Substitutions in a nanobody against a Helicobacter STAS domain protein

Target, a STAS domain-containing protein from an unclassified Helicobacter: MAHIEISQTPKNEPFIRCVGKVKTDDEFLEFKEKIRPTIQALKNTNGDKTIFIFLIDSYPISLPMIGYLLKLKENDGLDLKLYTNSIKLFGFFQTLELNEKIEISIKNL

Starting nanobody: EVQLVESGGGLVQAGGSLRLSCVASGITVEKSILAWYRQPPGNERDWVATITRRNTLYADSVKGRFTVSRDNAKNTLYLQMNSLEPEDTATYYCWDMRYDIWGQGTLVTVSS

Structure prediction before any mutation:
């Protein structure tokens, strides 16, 4: 099960750390439920809708989880910025051609 | 509203072939990230294949036997299944990544 920590940047932008794999449907549903209040609050904000998600050691990752991230960006209009420490996850995004839709960067820590 | 409707399932002998169809509405298959999943009787759904604009990906268990394709004029996704084995018996679903929409499924039974 992934460990999820929610914090804020100095500019009060939500920062979500997801540590571990999100492979199964249950793991995805847990992730979705844990961040749902943060997502809903951000959607109700007037102005800046920037949100960061750091996917730490999160490969393998389920396609429904990736689809949810895409929904946040394209349907919900959030300015979603992804980080990952996983070269495999970063490469998987490239293979799915999602790097053109969602900003994703490699980051150690 | 996005809808996906699978068809083409049935009973086939081991070693046989079958082509499944997934007709989409509310999305354009050419621009979508779509996947085939299957659910064997009494088991969880397993990923089978994914298609994007330029790429296809396959589960190891089906590589070389299954091919995903699409017909943009009919807005339809296909799964060509060759060299079928009894372990391919499952309900097959198509799935759209962006909207998280599933079809109703089509049953494939492979007899020995």

The site was largely helical, spanning target Leu63 to Asn75 and a second stretch around the loop residue Glu97. The nanobody's CDR3 lay against the first stretch, its CDR1 and CDR2 met the second, and its framework Trp47 touched target Leu63. Residues are numbered sequentially along each chain, not by an antibody scheme.

All structures and binding outcomes here were computed, and none came from experiment. Each step modified the best design so far, called the parent, which changed only when a variant surpassed it.

Step 1. Thr52→Ala + Arg98→Lys altered two polar contacts. In CDR2, Thr52 packed on target Leu96 and hydrogen-bonded to Glu97, while CDR3 Arg98 formed a salt bridge with target Glu74 and a hydrogen bond with Asn75. Next to the parent, the variant was predicted to bind worse. Ala52 still touched Leu96, and Lys98 kept the salt bridge and packed on target Leu70 and Lys71. Both hydrogen bonds vanished, which may have outweighed a new backbone bond between binder Asn55 and Glu97, though neither substitution could be blamed individually.

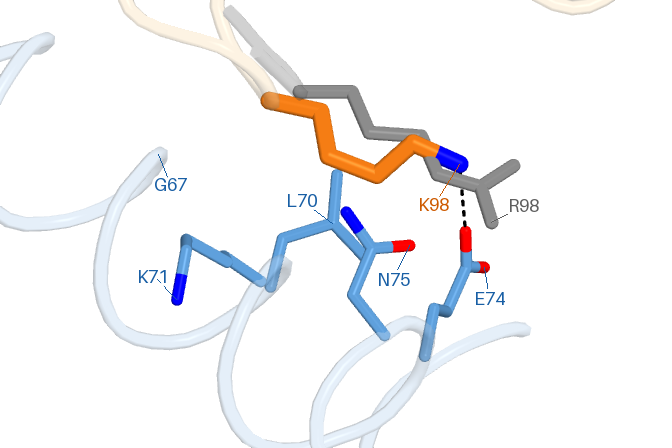
Arg98→Lys near target Leu70, Lys71, Glu74 and Asn75, with the old side chain gray, the new one orange and target residues blue. The close-ups each come from a single predicted structure, whose polar contacts are dashed; a bond that most other predictions lack is treated as absent in the text.

Step 2. Met97→Phe replaced a CDR3 side chain that rested on target Leu63, Ile66, Gly67 and Leu98. With this change, the binder's predicted engagement was severely impaired. No reliable bound arrangement emerged, so there were no contacts to explain why one hydrophobic residue fared so much worse than another.

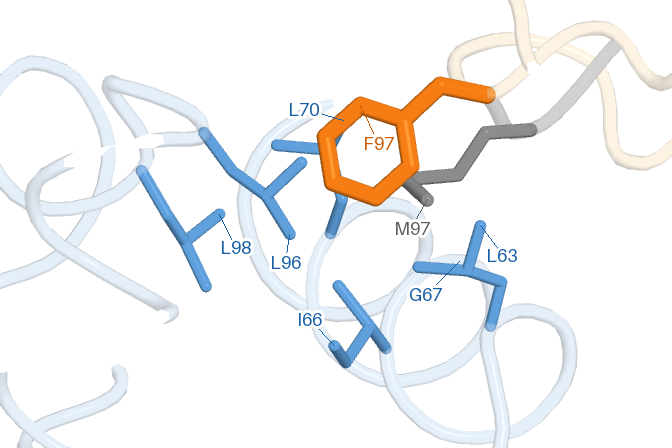
Met97→Phe among target Leu63, Ile66, Gly67, Leu70 and Leu98.

Step 3. Leu57→Pro changed a CDR2 residue that packed on target Thr95. Modelled binding came out weaker than for the parent. Pro57 still met Thr95, but binder Trp47 lost target Leu63, while binder Tyr37 and Thr50 settled against Leu63 and Leu96, respectively. Proline restricts the backbone and lacks an amide hydrogen, so it may have shifted how this face of the nanobody sat.

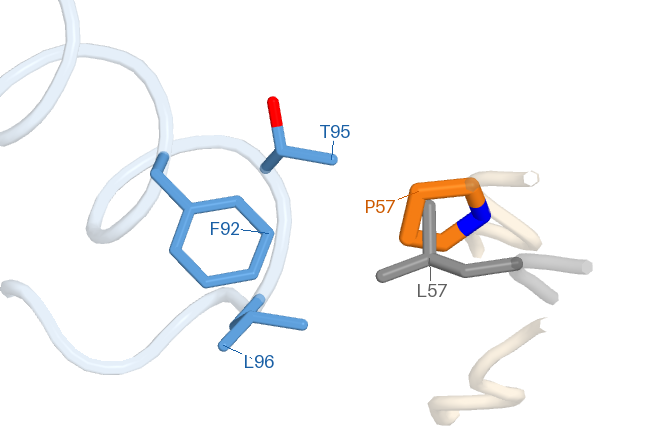
Leu57→Pro beside target Phe92, Thr95 and Leu96.

Step 4. Thr52→Phe put an aromatic ring in place of the small CDR2 residue touching target Leu96 and Glu97. Predicted binding deteriorated sharply versus the parent, and the complex could not be modelled with confidence. Phenylalanine cannot supply the hydroxyl's hydrogen bond, and it was probably too large for the space.

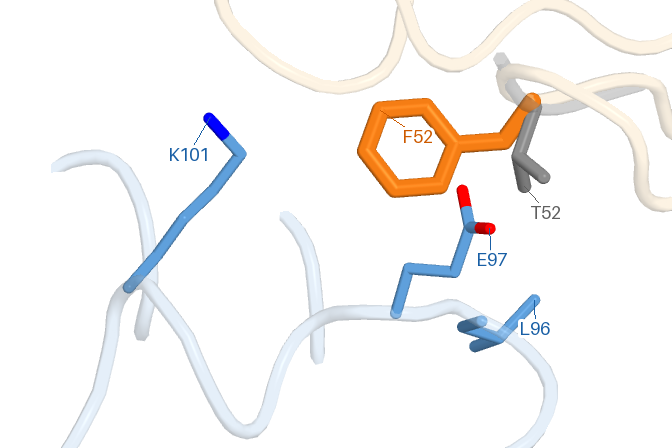
Thr52→Phe, laid onto the parent's pose, with target Leu96, Glu97 and Lys101.

Step 5. Thr50→Leu enlarged a CDR2 residue that only grazed target Leu63 and Leu96. Compared with the parent, this variant was expected to bind far worse, and its placement on the target was uncertain. Leucine matches those neighbours chemically, but light contact need not mean that there is room to fill.

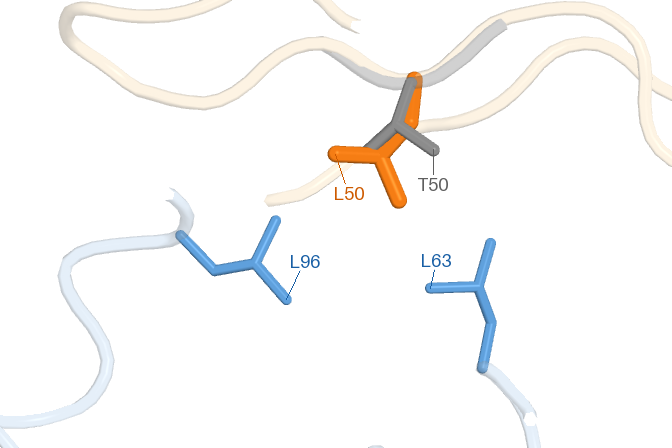
Thr50→Leu near target Leu63 and Leu96.

Step 6. Leu57→Ile exchanged the CDR2 residue lying on target Thr95 for its isomer. The binder's engagement was predicted to be preserved. Ile57 packed on target Phe92 instead, apparently trading one contact for a comparable one. Without a gain, the parent was retained.

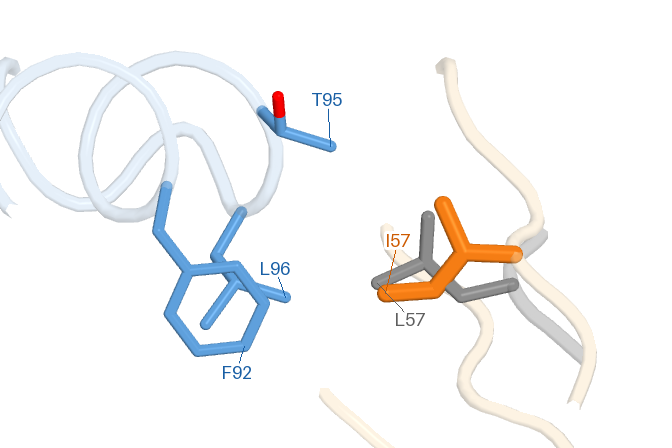
Leu57→Ile with target Phe92, Thr95 and Leu96.

Step 7. Thr50→Phe placed a ring where the binder's threonine brushed target Leu63 and Leu96. Computed binding came out far weaker than for the parent, with no dependable docking. Together with the leucine result, this suggested that position 50 could not accommodate a large hydrophobic group.

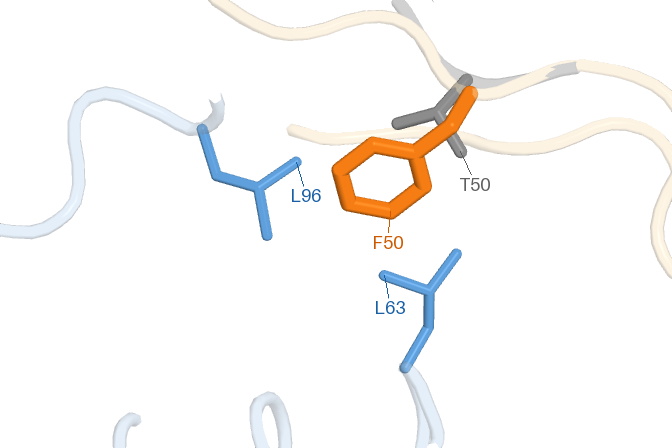
Thr50→Phe, superimposed on the parent's pose, near target Leu63 and Leu96.

Step 8. Thr52→Lys introduced a positive charge at the CDR2 position that packed on target Leu96 and bonded to Glu97. Modelled binding fell steeply versus the parent, and no convincing complex formed. Although lysine can pair with glutamate, its long side chain probably fitted poorly where a short hydroxyl-bearing one already reached.

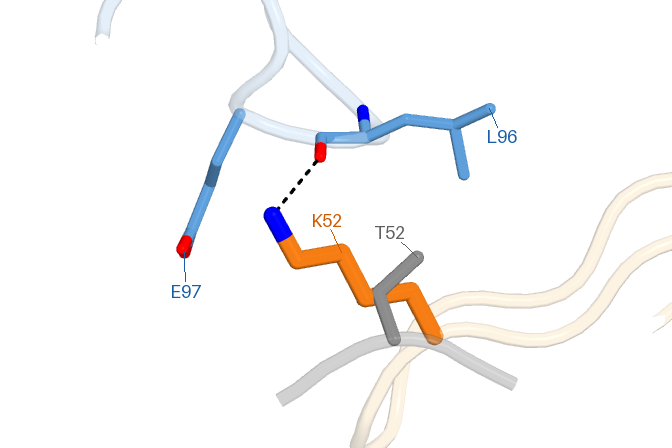
Thr52→Lys next to target Leu96 and Glu97.

Step 9. Ile33→Pro changed the CDR1 residue that packed on target Leu98. Next to the parent, the variant was predicted to bind far worse, and it had no trustworthy bound position. Proline may have distorted the backbone at the end of CDR1, while offering less reach toward the target.

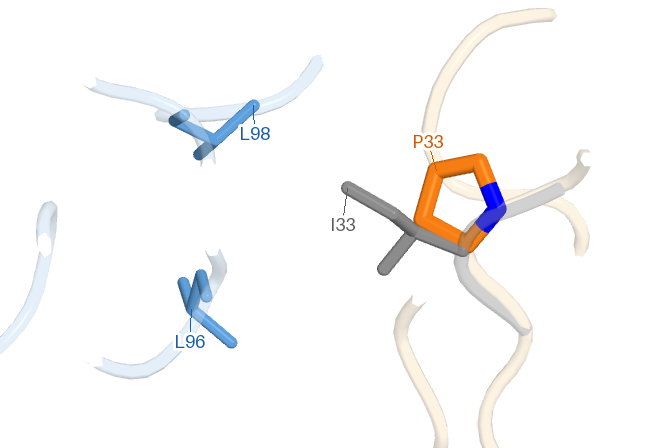
Ile33→Pro, overlaid on the parent's pose, with target Leu96 and Leu98.

Step 10. Met97→Phe + Tyr99→Phe changed two CDR3 residues. Met97 lay on target Leu63, Ile66, Gly67 and Leu98, whereas Tyr99 scarcely reached target Asn75. With both substitutions, predicted engagement was greatly enhanced, and this variant became the parent. Phe97 covered Leu63, Ile66 and Gly67, and both Phe99 and binder Arg98 packed on Asn75. Binder Ile33 moved from target Leu98 to Lys101, and binder Leu57 gained target Leu96. A flat ring can lie close to a helix where glycine leaves room, but Met97→Phe alone had fared badly in step 2. Removing the Tyr99 hydroxyl may have let CDR3 settle differently, though that substitution was never tried alone on the starting design.

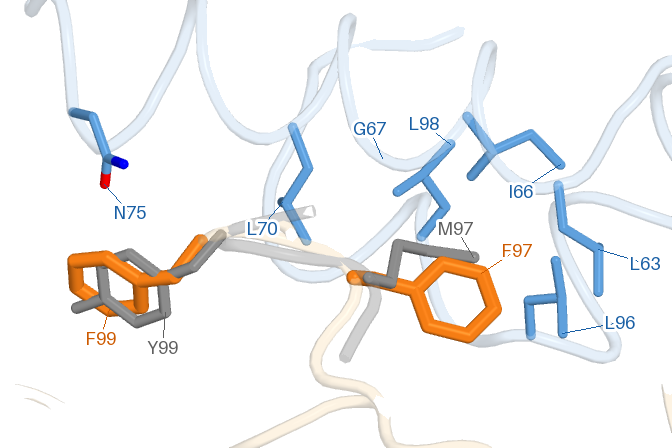
Met97→Phe + Tyr99→Phe against target Leu63, Ile66, Gly67 and Asn75.

Step 11. Arg53→Lys + Phe97→Leu altered a CDR2 residue with a backbone hydrogen bond to target Glu97, and the CDR3 ring on target Leu63, Ile66 and Gly67. Predicted binding came out far weaker than for the parent. Lys53 kept the backbone bond, and Leu97 kept the helix contacts and added target Leu70. However, binder Ile33 returned from Lys101 to Leu98, and the packing of binder Leu57 on Leu96 and Arg98 on Asn75 disappeared. The previous step's rearrangement seemed undone, perhaps through loss of the ring, although the two substitutions were not separated.

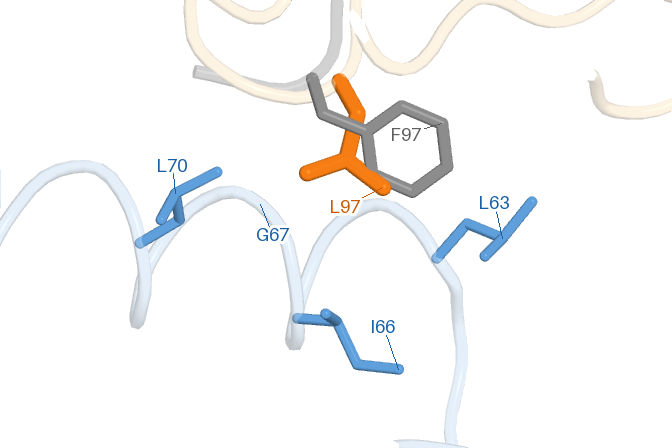
Phe97→Leu with target Leu63, Ile66, Gly67 and Leu70.

Step 12. Ile33→Tyr enlarged the CDR1 residue that now rested on target Lys101. Computed binding improved over the parent, and the substitution was carried forward. Tyr33 packed on target Leu70, Leu96 and Lys101 and hydrogen-bonded to the target backbone at Leu96, Glu97 and Leu98. Tyrosine probably suited this spot because its ring could cover nonpolar surface while its hydroxyl satisfied exposed main-chain groups.

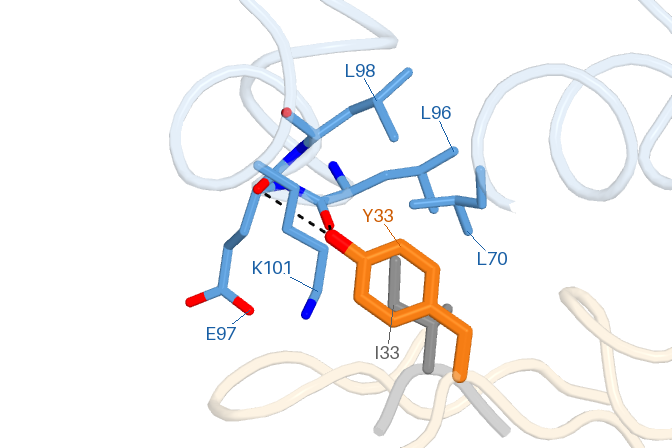
Ile33→Tyr among target Leu70, Leu96, Glu97, Leu98 and Lys101.

Step 13. Arg54→Asn removed a CDR2 charge. Arg54 formed salt bridges with target Glu97 and Glu100, and also met Glu97 through packing and a backbone hydrogen bond. The variant and the parent were predicted to bind about equally well, so the parent stayed. Asn54 lost the salt bridges but kept the other contacts and added a hydrogen bond to Glu97. That bond may have compensated, or the charge pairs may have contributed little.

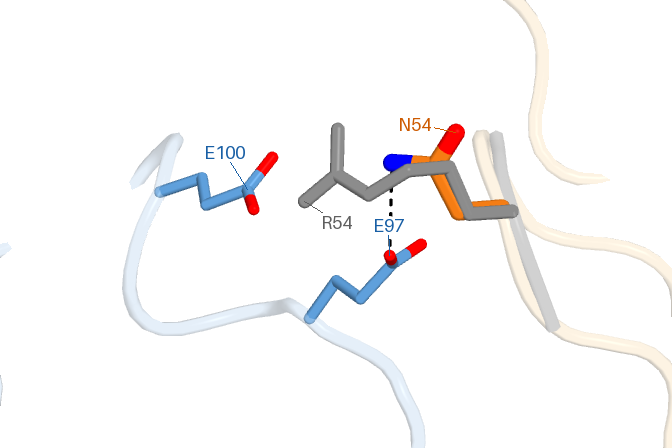
Arg54→Asn beside target Glu97 and Glu100.

Step 14. Arg53→Leu changed the CDR2 residue whose contact was a backbone hydrogen bond to target Glu97. The binder's expected engagement was enhanced, making this variant the parent. Leu53 kept that bond and packed on target Glu97, Glu100 and Lys101, while binder Asn55 gained a backbone bond to Glu97. Charged side chains have nonpolar stems, which leucine could plausibly cover without placing a positive charge near Lys101.

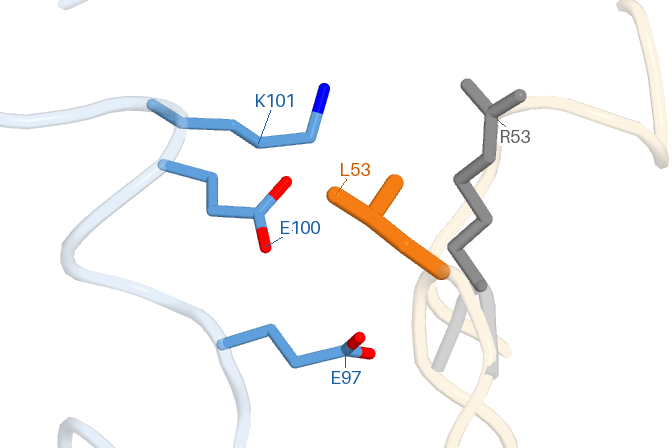
Arg53→Leu with target Glu97, Glu100 and Lys101.

Step 15. Phe97→Met restored the original CDR3 residue where the ring lay on target Leu63, Ile66 and Gly67. Modelled binding came out weaker than for the parent. Met97 touched the same residues, but binder Tyr33 lost its hydrogen bond to the backbone of target Leu98. This single change showed that phenylalanine was favored in this background, perhaps because its rigidity steadied neighbouring contacts.

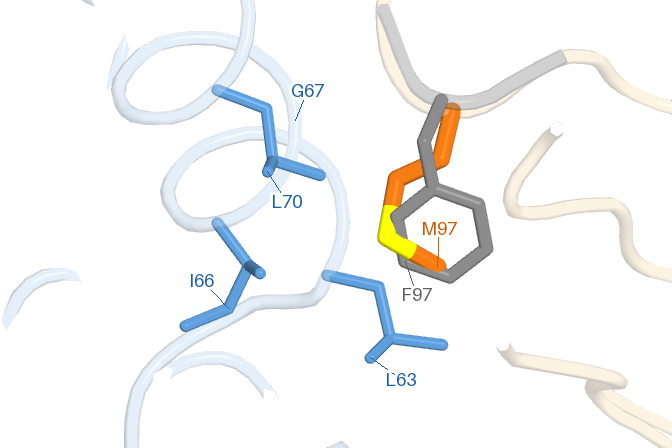
Phe97→Met against target Leu63, Ile66, Gly67 and Leu70.

Step 16. Arg54→Lys exchanged one basic residue for another at the CDR2 position paired with target Glu97 and Glu100. Predicted binding held steady versus the parent, which was retained. Lys54 kept only the backbone hydrogen bond to Glu97. Since all three residues examined here shared that bond, the main chain probably mattered more than the salt bridges.

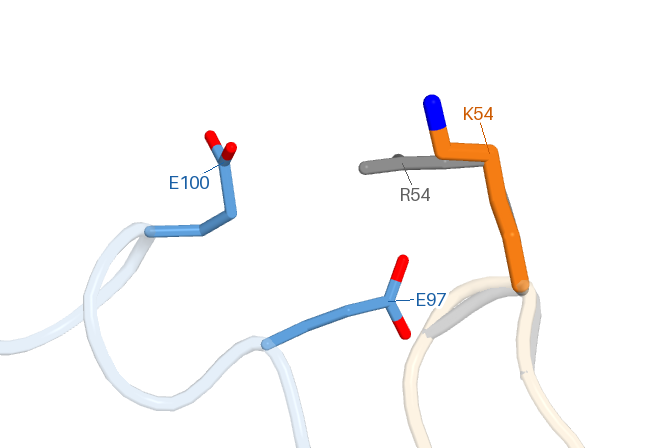
Arg54→Lys near target Glu97 and Glu100.

The best design came from step 14 and carried Ile33→Tyr + Arg53→Leu + Met97→Phe + Tyr99→Phe. It had a confidently modelled interface and was predicted to bind far better than the starting nanobody.

Final nanobody: EVQLVESGGGLVQAGGSLRLSCVASGITVEKSYLAWYRQPPGNERDWVATITLRNTLYADSVKGRFTVSRDNAKNTLYLQMNSLEPEDTATYYCWDFRFDIWGQGTLVTVSS

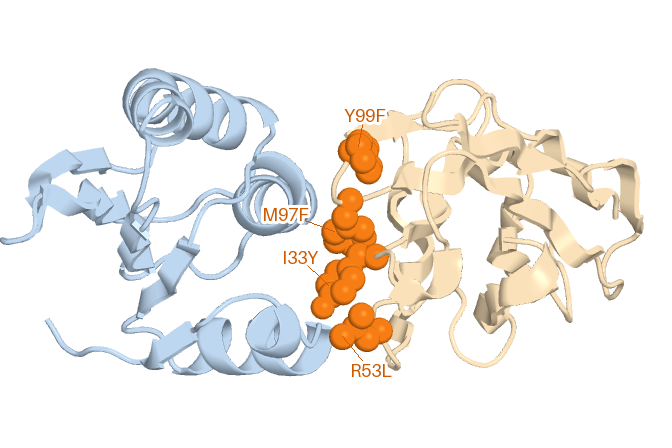
The final complex, with the target pale blue, the binder pale orange and the side chains that differ from the start as orange spheres.

For this target, the predictions favored aromatic cover on the helix bearing Leu63, Ile66 and Gly67. Binder Trp47, Trp95 and Phe97 supplied it, with Phe97 favored only in designs that also carried Phe99. Binder Arg98 held target Glu74 and Asn75, although its own contribution was never isolated.

Around target Glu97, the predictions favored hydrogen bonds framed by close packing: tyrosine at binder position 33 to reach the target backbone, a small hydroxyl-bearing threonine at 52, and leucine at 53 against the glutamate and lysine stems. Binder position 54 accepted arginine, asparagine or lysine, and 57 accepted leucine or isoleucine. The changes to avoid in these models were large side chains at binder positions 50 and 52, proline at 33 or 57, and giving up the ring at 97 once Phe99 was present.